Mutating a nanobody against an actinomycete protein

The target is a pyridoxamine 5'-phosphate oxidase N-terminal domain-containing protein from Actinomycetes.

Target sequence: MPSLDDTAARSLLGSARVARLATIRATDGSPRLVPITFALVDGLVVSAVDRVKPKRHSRLARLRDIDADPRVGLLADHYDDDWSQLWWVRLDATASVHETGDLRARAIDALVAKYEPYRAEPPDGPVVVLAPDRWTGWSAR

Starting nanobody, numbered sequentially rather than by an antibody scheme: QLQLVESGGGLVQAGGSMRLSCAASRNVRRMEVGWHRQAPGKQRELVAKIIYGYTDYADSVKGRFTISRDNTKNTVYLQMNSLKVEDTAVYYCAAERNVFSRSYWGQGTQVTVSS

In silico complex, binder last:
């Protein structure tokens, strides 16, 4: 079973439009999963909390989770009925939240470059930054 | 559980240079580390911060101060050049995971700039 090196895993992750973010629920430690849009910045994964996304309550929950415990997981995958085309990438990461500064600015630029709705209305909220601790990936090829 | 210890402060003449060090008791590579200062009678203000190689500076120090980090030594530095009397303050190192989480603070080091 071929495993991916970190460069290949990062490349596949970058080709995906949506990923699944896992956080540790601040209230009871149970898992939370949410879909996110994201971009890559110098080996970091960045995602914005913006006004085009779900209601304010949902945004606050994710941020509270990260504040209580910064360990997160990220998964992106590709399904096709031709199983020779399957892949997935999982990232174990440490999350941080940024409301100002150069890293946030660079993250917003990358997100605007990747997603047309962000070009129309750039995110104005905090940015979540995932610093990779471990890449794991698999590809049928 | 994280301890920060500042060093390198002292007396310096205006126009001079000084380098401050912040030694952390453990790895802080996933944390934002910054220098703050508090002049007598003023509120504490951010001077510079660094995370993942990205830096930010207060307008009053841009071009004169440089923040850097050496993760192999768990140390963050503030190089201060072209010092002015108004740079006189106690300088504090601080580290944090998130804007909403607890910050860890050092005890401070005095910098005095005489004319």
């Amino acid at each position: 079973m071929p495993s991916l090196d970190d460069t290949a895993a990062r490349s596949l992750l970058g080709s995906a439009r949506v990923a699944r973010l896992a956080t540790i629920r601040a209230t009871d430690g149970s898992p939370r999963l949410v879909p996110i849009t994201f971009a890559l910045v110098d080996g970091l994964v960045v995602s914005a909390v913006d006004r085009v996304k779900p209601k304010r309550h949902s945004r606050l929950a994710r941020l509270r989770d990260i504040d209580a415990d910064p360990r997160v997981g990220l998964l992106a995958d590709h399904y096709d009925d031709d199983w020779s085309q399957l892949w997935w990438v999982r990232l174990d990461a440490t999350a941080s939240v940024h409301e100002t500064g150069d890293l946030r600015a660079r993250a917003i630029d990358a997100l605007v470059a990747k997603y047309e709705p962000y070009r129309a209305e750039p995110p104005d909220g905090p940015v979540v930054v995932l610093a990779p601790d471990r890449w794991t990936g698999w590809s049928a090829r | 559980q994280l301890q920060l210890v500042e060093s390198g402060g002292g007396l310096v003449q205006a126009g001079g240079s000084m380098r401050l060090s912040c030694a952390a008791s453990r790895n802080v590579r996933r944390m934002e580390v910054g220098w703050h200062r508090q002049a007598p009678g003023k509120q504490r203000e951010l001077v510079a911060k660094i995370i993942y190689g990205y830096t930010d500076y207060a307008d009053s120090v841009k071009g004169r101060f440089t923040i850097s980090r050496d993760n192999t030594k768990n140390t963050v530095y503030l190089q201060m050049n072209s010092l002015k009397v108004e740079d006189t303050a106690v300088y504090y190192c601080a580290a944090e995971r998130n804007v909403f989480s607890r910050s860890y603070w050092g005890q401070g080091t005095q910098v005095t700039v005489s004319s």

All structures and binding effects here are inferred by computation, not observed in experiments.

1. Is binding to the target preserved in the p.Asn98Ser variant? It is predicted to be preserved and greatly improved. In the binder's CDR3, Asn98 rests against target strand residues Ser96 and Val97. Serine keeps the Val97 contact and hydrogen-bonds to that residue's backbone, while binder Val99 gains packing and a backbone-to-backbone hydrogen bond with the same residue. The shorter side chain probably lets the loop settle against the strand. This variant becomes the running best.

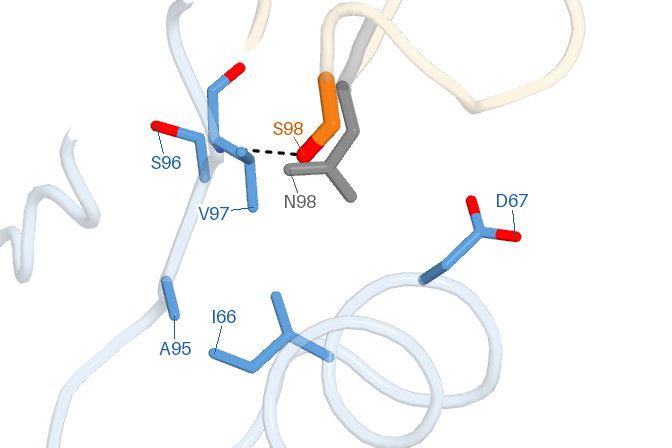
The p.Asn98Ser site, with the old side chain gray, the new one orange and target residues, including Ser96 and Val97, blue. Only one of the repeated predictions is pictured each time, with dashes for its possible hydrogen bonds; the text counts only contacts that most of the models share.

2. What is the binding outcome of p.Tyr52Trp? Predicted binding is severely impaired. Tyr52, in CDR2, lies against the target's Leu44 and Ala131, and with tryptophan there the binder cannot be placed reliably. The larger double ring may not fit this hydrophobic patch, and tyrosine stays.

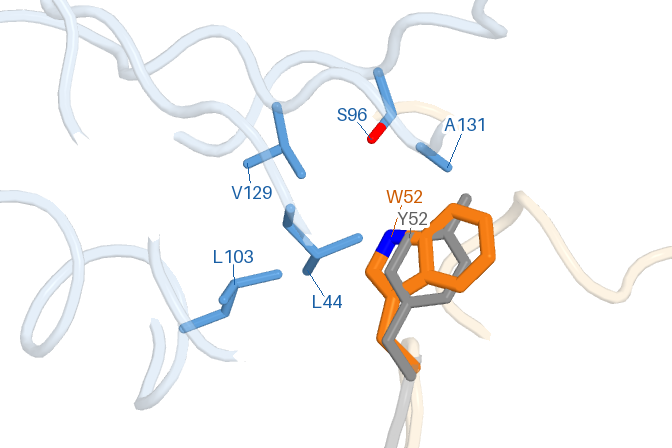
The p.Tyr52Trp mutation beside target Leu44, Val129 and Ala131.

3. How does p.Ile51Phe rate as a modification to the binder? Very harmful, the prediction suggests. Ile51 of CDR2 contacts target His98, whereas the phenylalanine variant has no dependable modelled complex. A rigid ring may be too bulky for a space that suits a branched aliphatic side chain. The mutation is dropped.

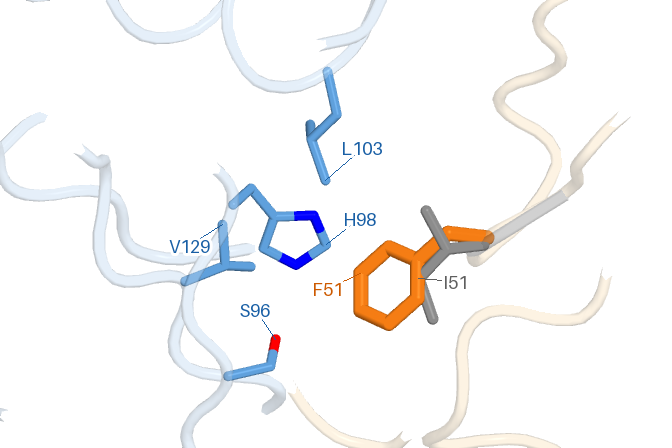
The p.Ile51Phe mutation with target Ser96, His98, Leu103 and Val129.

4. Does p.Arg30Leu with p.Tyr54Asp confer improved recognition of the target? No, predicted recognition worsens sharply. In CDR1, Arg30 forms a salt bridge with target Asp133, hydrogen-bonds to the Pro132 backbone and touches Thr94 and Ala131. In CDR2, Tyr54 hydrogen-bonds to target Asp42 and leans on helix residues Leu103 and Arg106. The variant's placement is uncertain. Leucine cannot make arginine's polar bonds, and aspartate would bring negative charge near Asp42, so either could be responsible. Neither is kept.

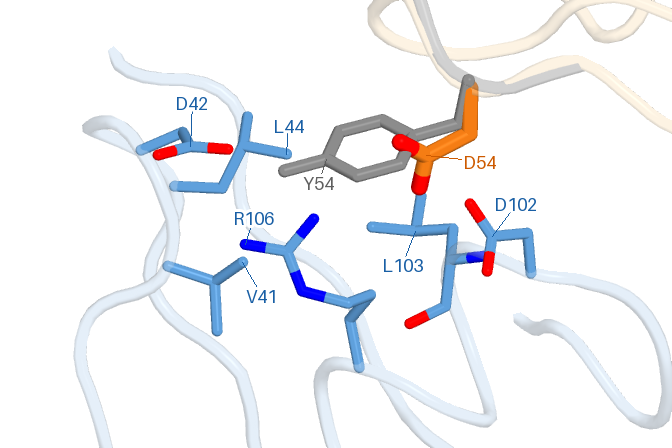
The p.Tyr54Asp mutation, overlaid on the earlier pose, near target Asp42, Leu103 and Arg106.

5. Is binding preserved in the variant carrying p.Tyr54His and p.Val99Asp? No, it is predicted to be much reduced, and the running best stands. No clear binding arrangement emerges. Histidine offers target Leu103 and Arg106 a smaller, more polar ring. Aspartate replaces a CDR3 valine that sits against target Val97 and Glu99, and the glutamate might repel it. These effects cannot be separated here.

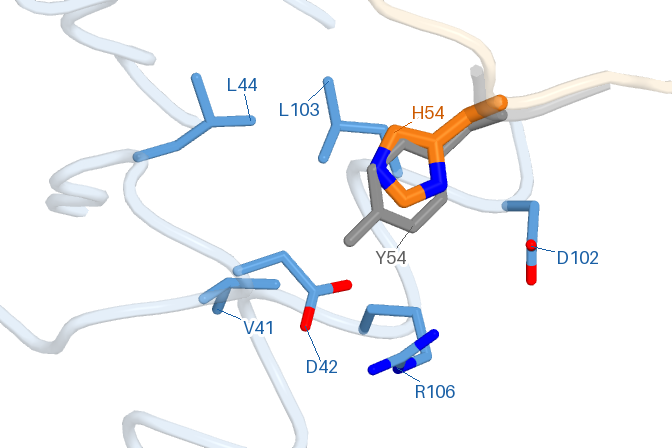
The p.Tyr54His mutation, overlaid on the earlier pose, near target Asp42, Leu103 and Arg106.

6. How is binding affected by p.Arg97Tyr with p.Ser98Leu? It is heavily impaired in the prediction. The binder's Arg97, in CDR3, hydrogen-bonds to the backbone of target Asp67 and rests on Pro70, while binder Ser98 bonds to the target's Val97 backbone. The variant finds no convincing fit. Leucine lacks serine's hydroxyl and tyrosine lacks arginine's flexible reach, and either loss could matter. Both mutations are discarded.

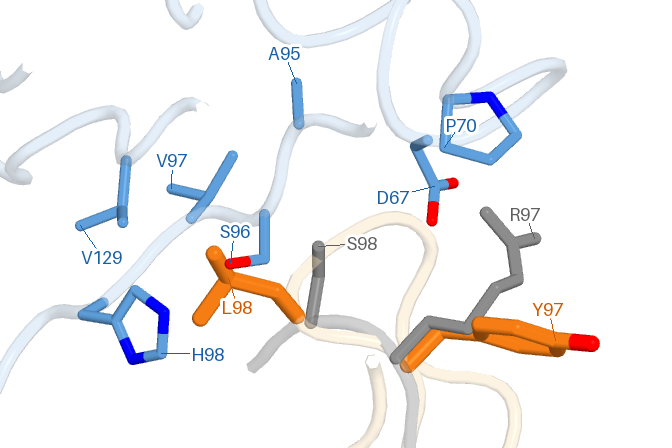
The p.Arg97Tyr and p.Ser98Leu mutations, overlaid on the earlier pose, with target Asp67, Pro70 and Val97.

7. How does p.Arg97Trp with p.Val99Pro rate? Most likely very harmful to predicted binding. Proline has no backbone NH and restricts the loop's shape, which could disrupt the backbone pairing of binder Val99 with target Val97. Tryptophan may also fail to replace arginine's bond to target Asp67. The modelled complex is too uncertain to say which matters, and the running best is unchanged.

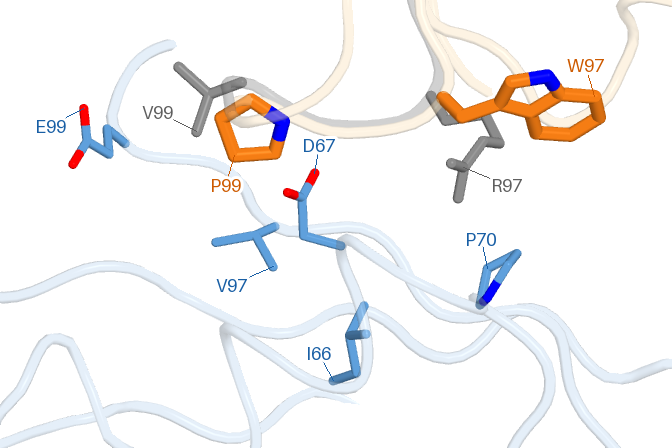
The p.Arg97Trp and p.Val99Pro mutations, overlaid on the earlier pose, with target Asp67, Pro70, Val97 and Glu99.

8. Does p.Ile51Leu with p.Glu96Gln improve recognition of the target? Yes, predicted recognition improves. Leu51 keeps the contact with target His98 and also reaches Leu103. Binder Tyr52 gains target Val129, and binder Phe100 exchanges target Glu99 for Leu63 and Asp67. Position 96 in CDR3 makes no lasting contact as either residue. Better CDR2 packing is a plausible cause, although removing glutamate's charge could help indirectly. Both mutations enter the running best.

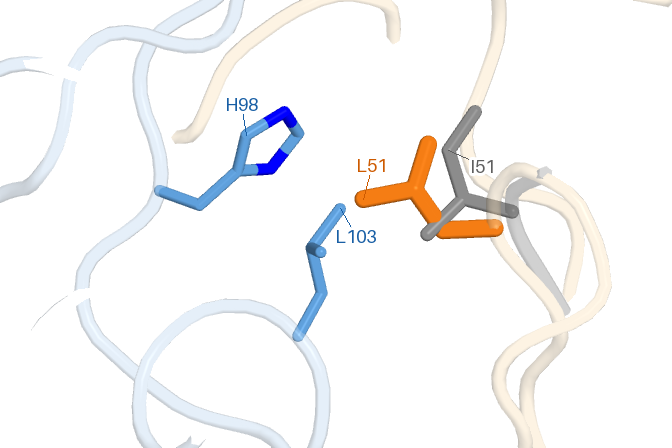
The p.Ile51Leu mutation with target His98 and Leu103.

9. Is binding preserved with p.Leu51His and p.Arg97Phe? No, it is expected to fall steeply. The new contacts cannot be modelled with confidence. Histidine puts a polar ring where leucine meets target His98 and Leu103, and phenylalanine's side chain cannot supply the hydrogen bonds that arginine now gives the backbone of target Ile66 and Asp67. Either may contribute, and neither is carried forward.

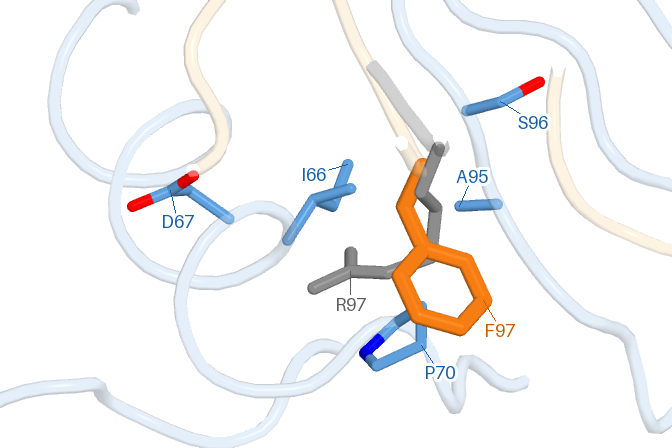
The p.Arg97Phe mutation with target Ile66, Asp67 and Pro70.

10. What binding outcome follows from p.Arg97Asn with p.Ser98Phe? Computed binding is greatly impaired, so the pair is set aside. The binder has no well-defined position on the target. Asparagine may be too short to reach the backbone of target Ile66 and Asp67, while phenylalanine removes serine's hydrogen bond to target Val97 and may crowd the strand.

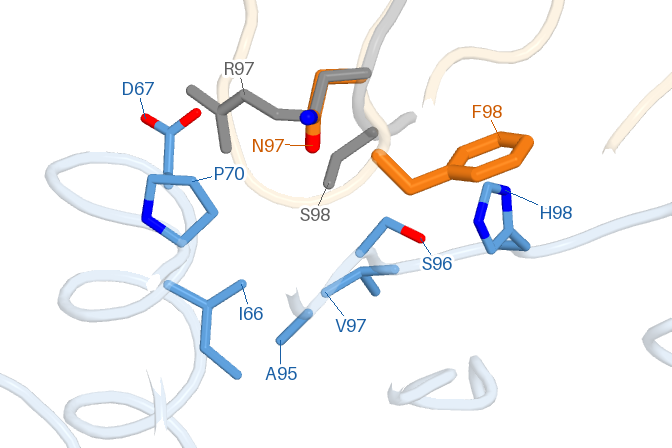
The p.Arg97Asn and p.Ser98Phe mutations, overlaid on the earlier pose, with target Ile66, Asp67 and Val97.

11. How should p.Arg30Gly with p.Tyr54Leu be rated? As highly detrimental to predicted binding. Glycine removes the side chain that reaches target Thr94 and Asp133, and may loosen CDR1. Leucine loses both the bond to target Asp42 and the flat ring against Leu103 and Arg106. Without a trustworthy structure the cause stays open, and the running best remains.

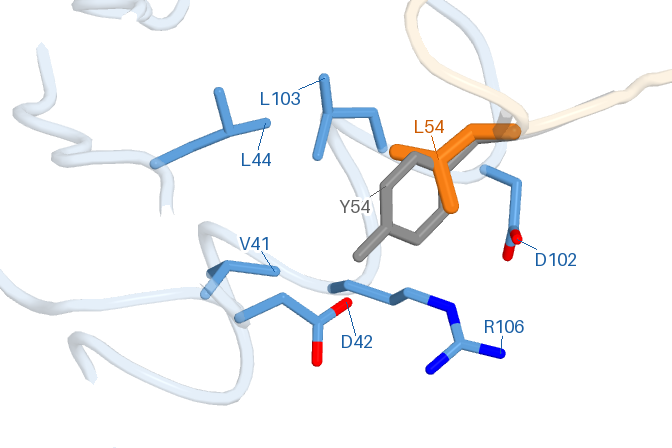
The p.Tyr54Leu mutation, overlaid on the earlier pose, near target Asp42, Leu103 and Arg106.

12. Does p.Tyr54Phe confer improved recognition? No; predicted recognition is about the same. The hydrogen bond to target Asp42 disappears, but the ring now packs against Val41, Asp42 and Asp102 as well as Leu103 and Arg106. Binder Phe100 loses touch with target Leu63 and Asp67. The hydroxyl appears dispensable when the ring remains, but the mutation is not adopted on its own.

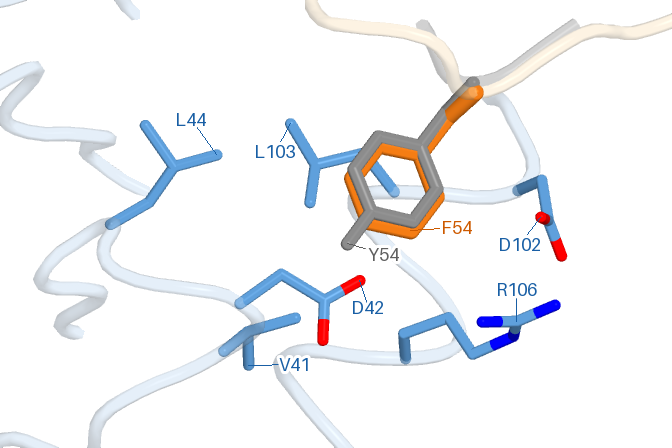
The p.Tyr54Phe mutation with target Val41, Asp42, Asp102, Leu103 and Arg106.

13. Is binding preserved when p.Arg30His accompanies p.Tyr54Phe? Preserved and improved, according to the prediction. His30 touches only target Thr94, giving up arginine's contacts with Ala131, Pro132 and Asp133. Phe54 lies against target Val41, Asp42, Leu103 and Arg106, while binder Phe100 loses its packing with target Leu63, Asp67 and Val97. Since p.Tyr54Phe alone is neutral, histidine seems to supply the gain, at least in this pairing, though the contacts do not explain why. Both mutations join the running best.

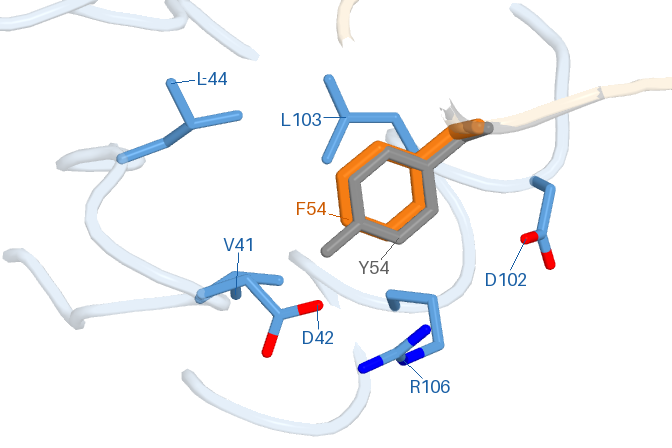
The p.Tyr54Phe mutation in the paired variant, with target Val41, Asp42, Leu103 and Arg106.

14. What happens to binding with p.Tyr52Arg and p.Phe54Asn? It is predicted to be badly impaired. Binder Tyr52 covers target Leu44, Val129 and Ala131, and binder Phe54 covers the patch around Val41 and Leu103. With both rings replaced, no reliable complex emerges. Charged or polar side chains probably suit these largely hydrophobic surfaces poorly, and both rings are retained.

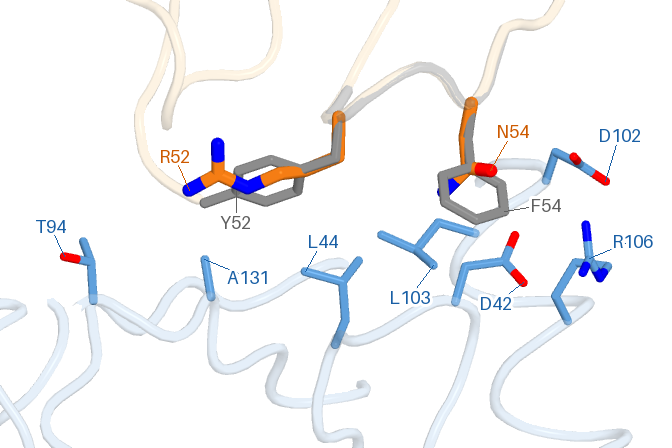
The p.Tyr52Arg and p.Phe54Asn mutations, overlaid on the earlier pose, with target Asp42, Leu44, Leu103 and Ala131.

15. How does p.Lys49Tyr with p.Leu51Met rate as a modification? Very harmful, going by the computation. Lys49 in CDR2 hydrogen-bonds to target Thr100, and binder Leu51 fits against target His98 and Leu103. How the variant would sit is unresolved. Tyrosine may not reproduce lysine's bond, or unbranched methionine may fill leucine's space less well. Neither is taken forward.

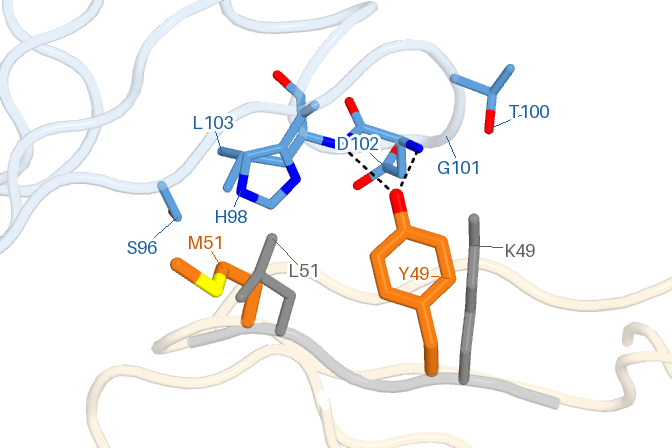
The p.Lys49Tyr and p.Leu51Met mutations with target His98, Thr100 and Leu103.

16. Does p.Phe100Gln improve recognition of the target? No; modelled recognition is essentially unaffected. In the running best, Phe100 of CDR3 only grazes target Asp67 and Glu99, and glutamine does likewise, which probably explains why the exchange matters so little. Phenylalanine stays.

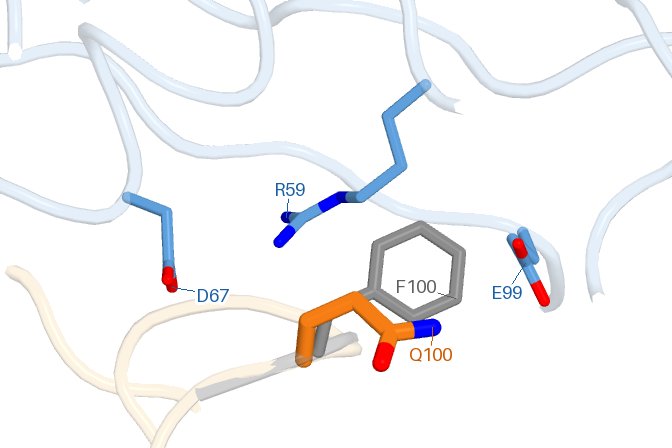
The p.Phe100Gln mutation with target Arg59, Asp67 and Glu99.

The best design overall is variant 13, which carries p.Arg30His, p.Ile51Leu, p.Tyr54Phe, p.Glu96Gln and p.Asn98Ser. It is predicted to bind far better than the starting nanobody, and its interface is modelled with confidence.

Final sequence: QLQLVESGGGLVQAGGSMRLSCAASRNVRHMEVGWHRQAPGKQRELVAKILYGFTDYADSVKGRFTISRDNTKNTVYLQMNSLKVEDTAVYYCAAQRSVFSRSYWGQGTQVTVSS

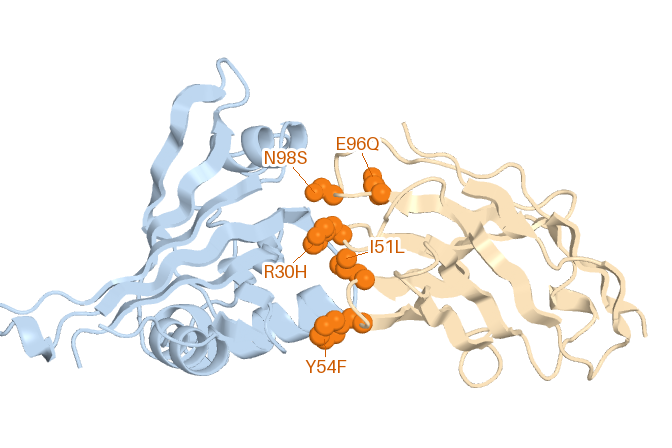
The whole final complex, with the target pale blue, the binder pale orange and side chains that differ from the start as orange spheres.

What does this target want from a binder? In CDR3, the predictions favor hydrogen bonds to the target's backbone. A small serine at binder position 98, the clearest single gain, joins Val99 in holding target Val97, while binder Arg97 reaches target Ile66 and Asp67. In CDR2, they favor hydrophobic packing from a branched aliphatic residue at 51, tyrosine at 52 and phenylalanine or tyrosine at 54. Binder Lys49, Asp56 and Ser101 add hydrogen bonds to target Thr100, Asp102 and Asp67 respectively, though none is tested alone. Histidine serves at binder position 30 without a salt bridge, and position 100 accepts glutamine.

The predictions argue against enlarging binder position 51 to phenylalanine or 52 to tryptophan. They also disfavor bulk at 98, aspartate or proline at 99, replacing Arg97 and losing the six-membered ring at 54, although these warnings rest on paired mutations whose separate effects are unknown.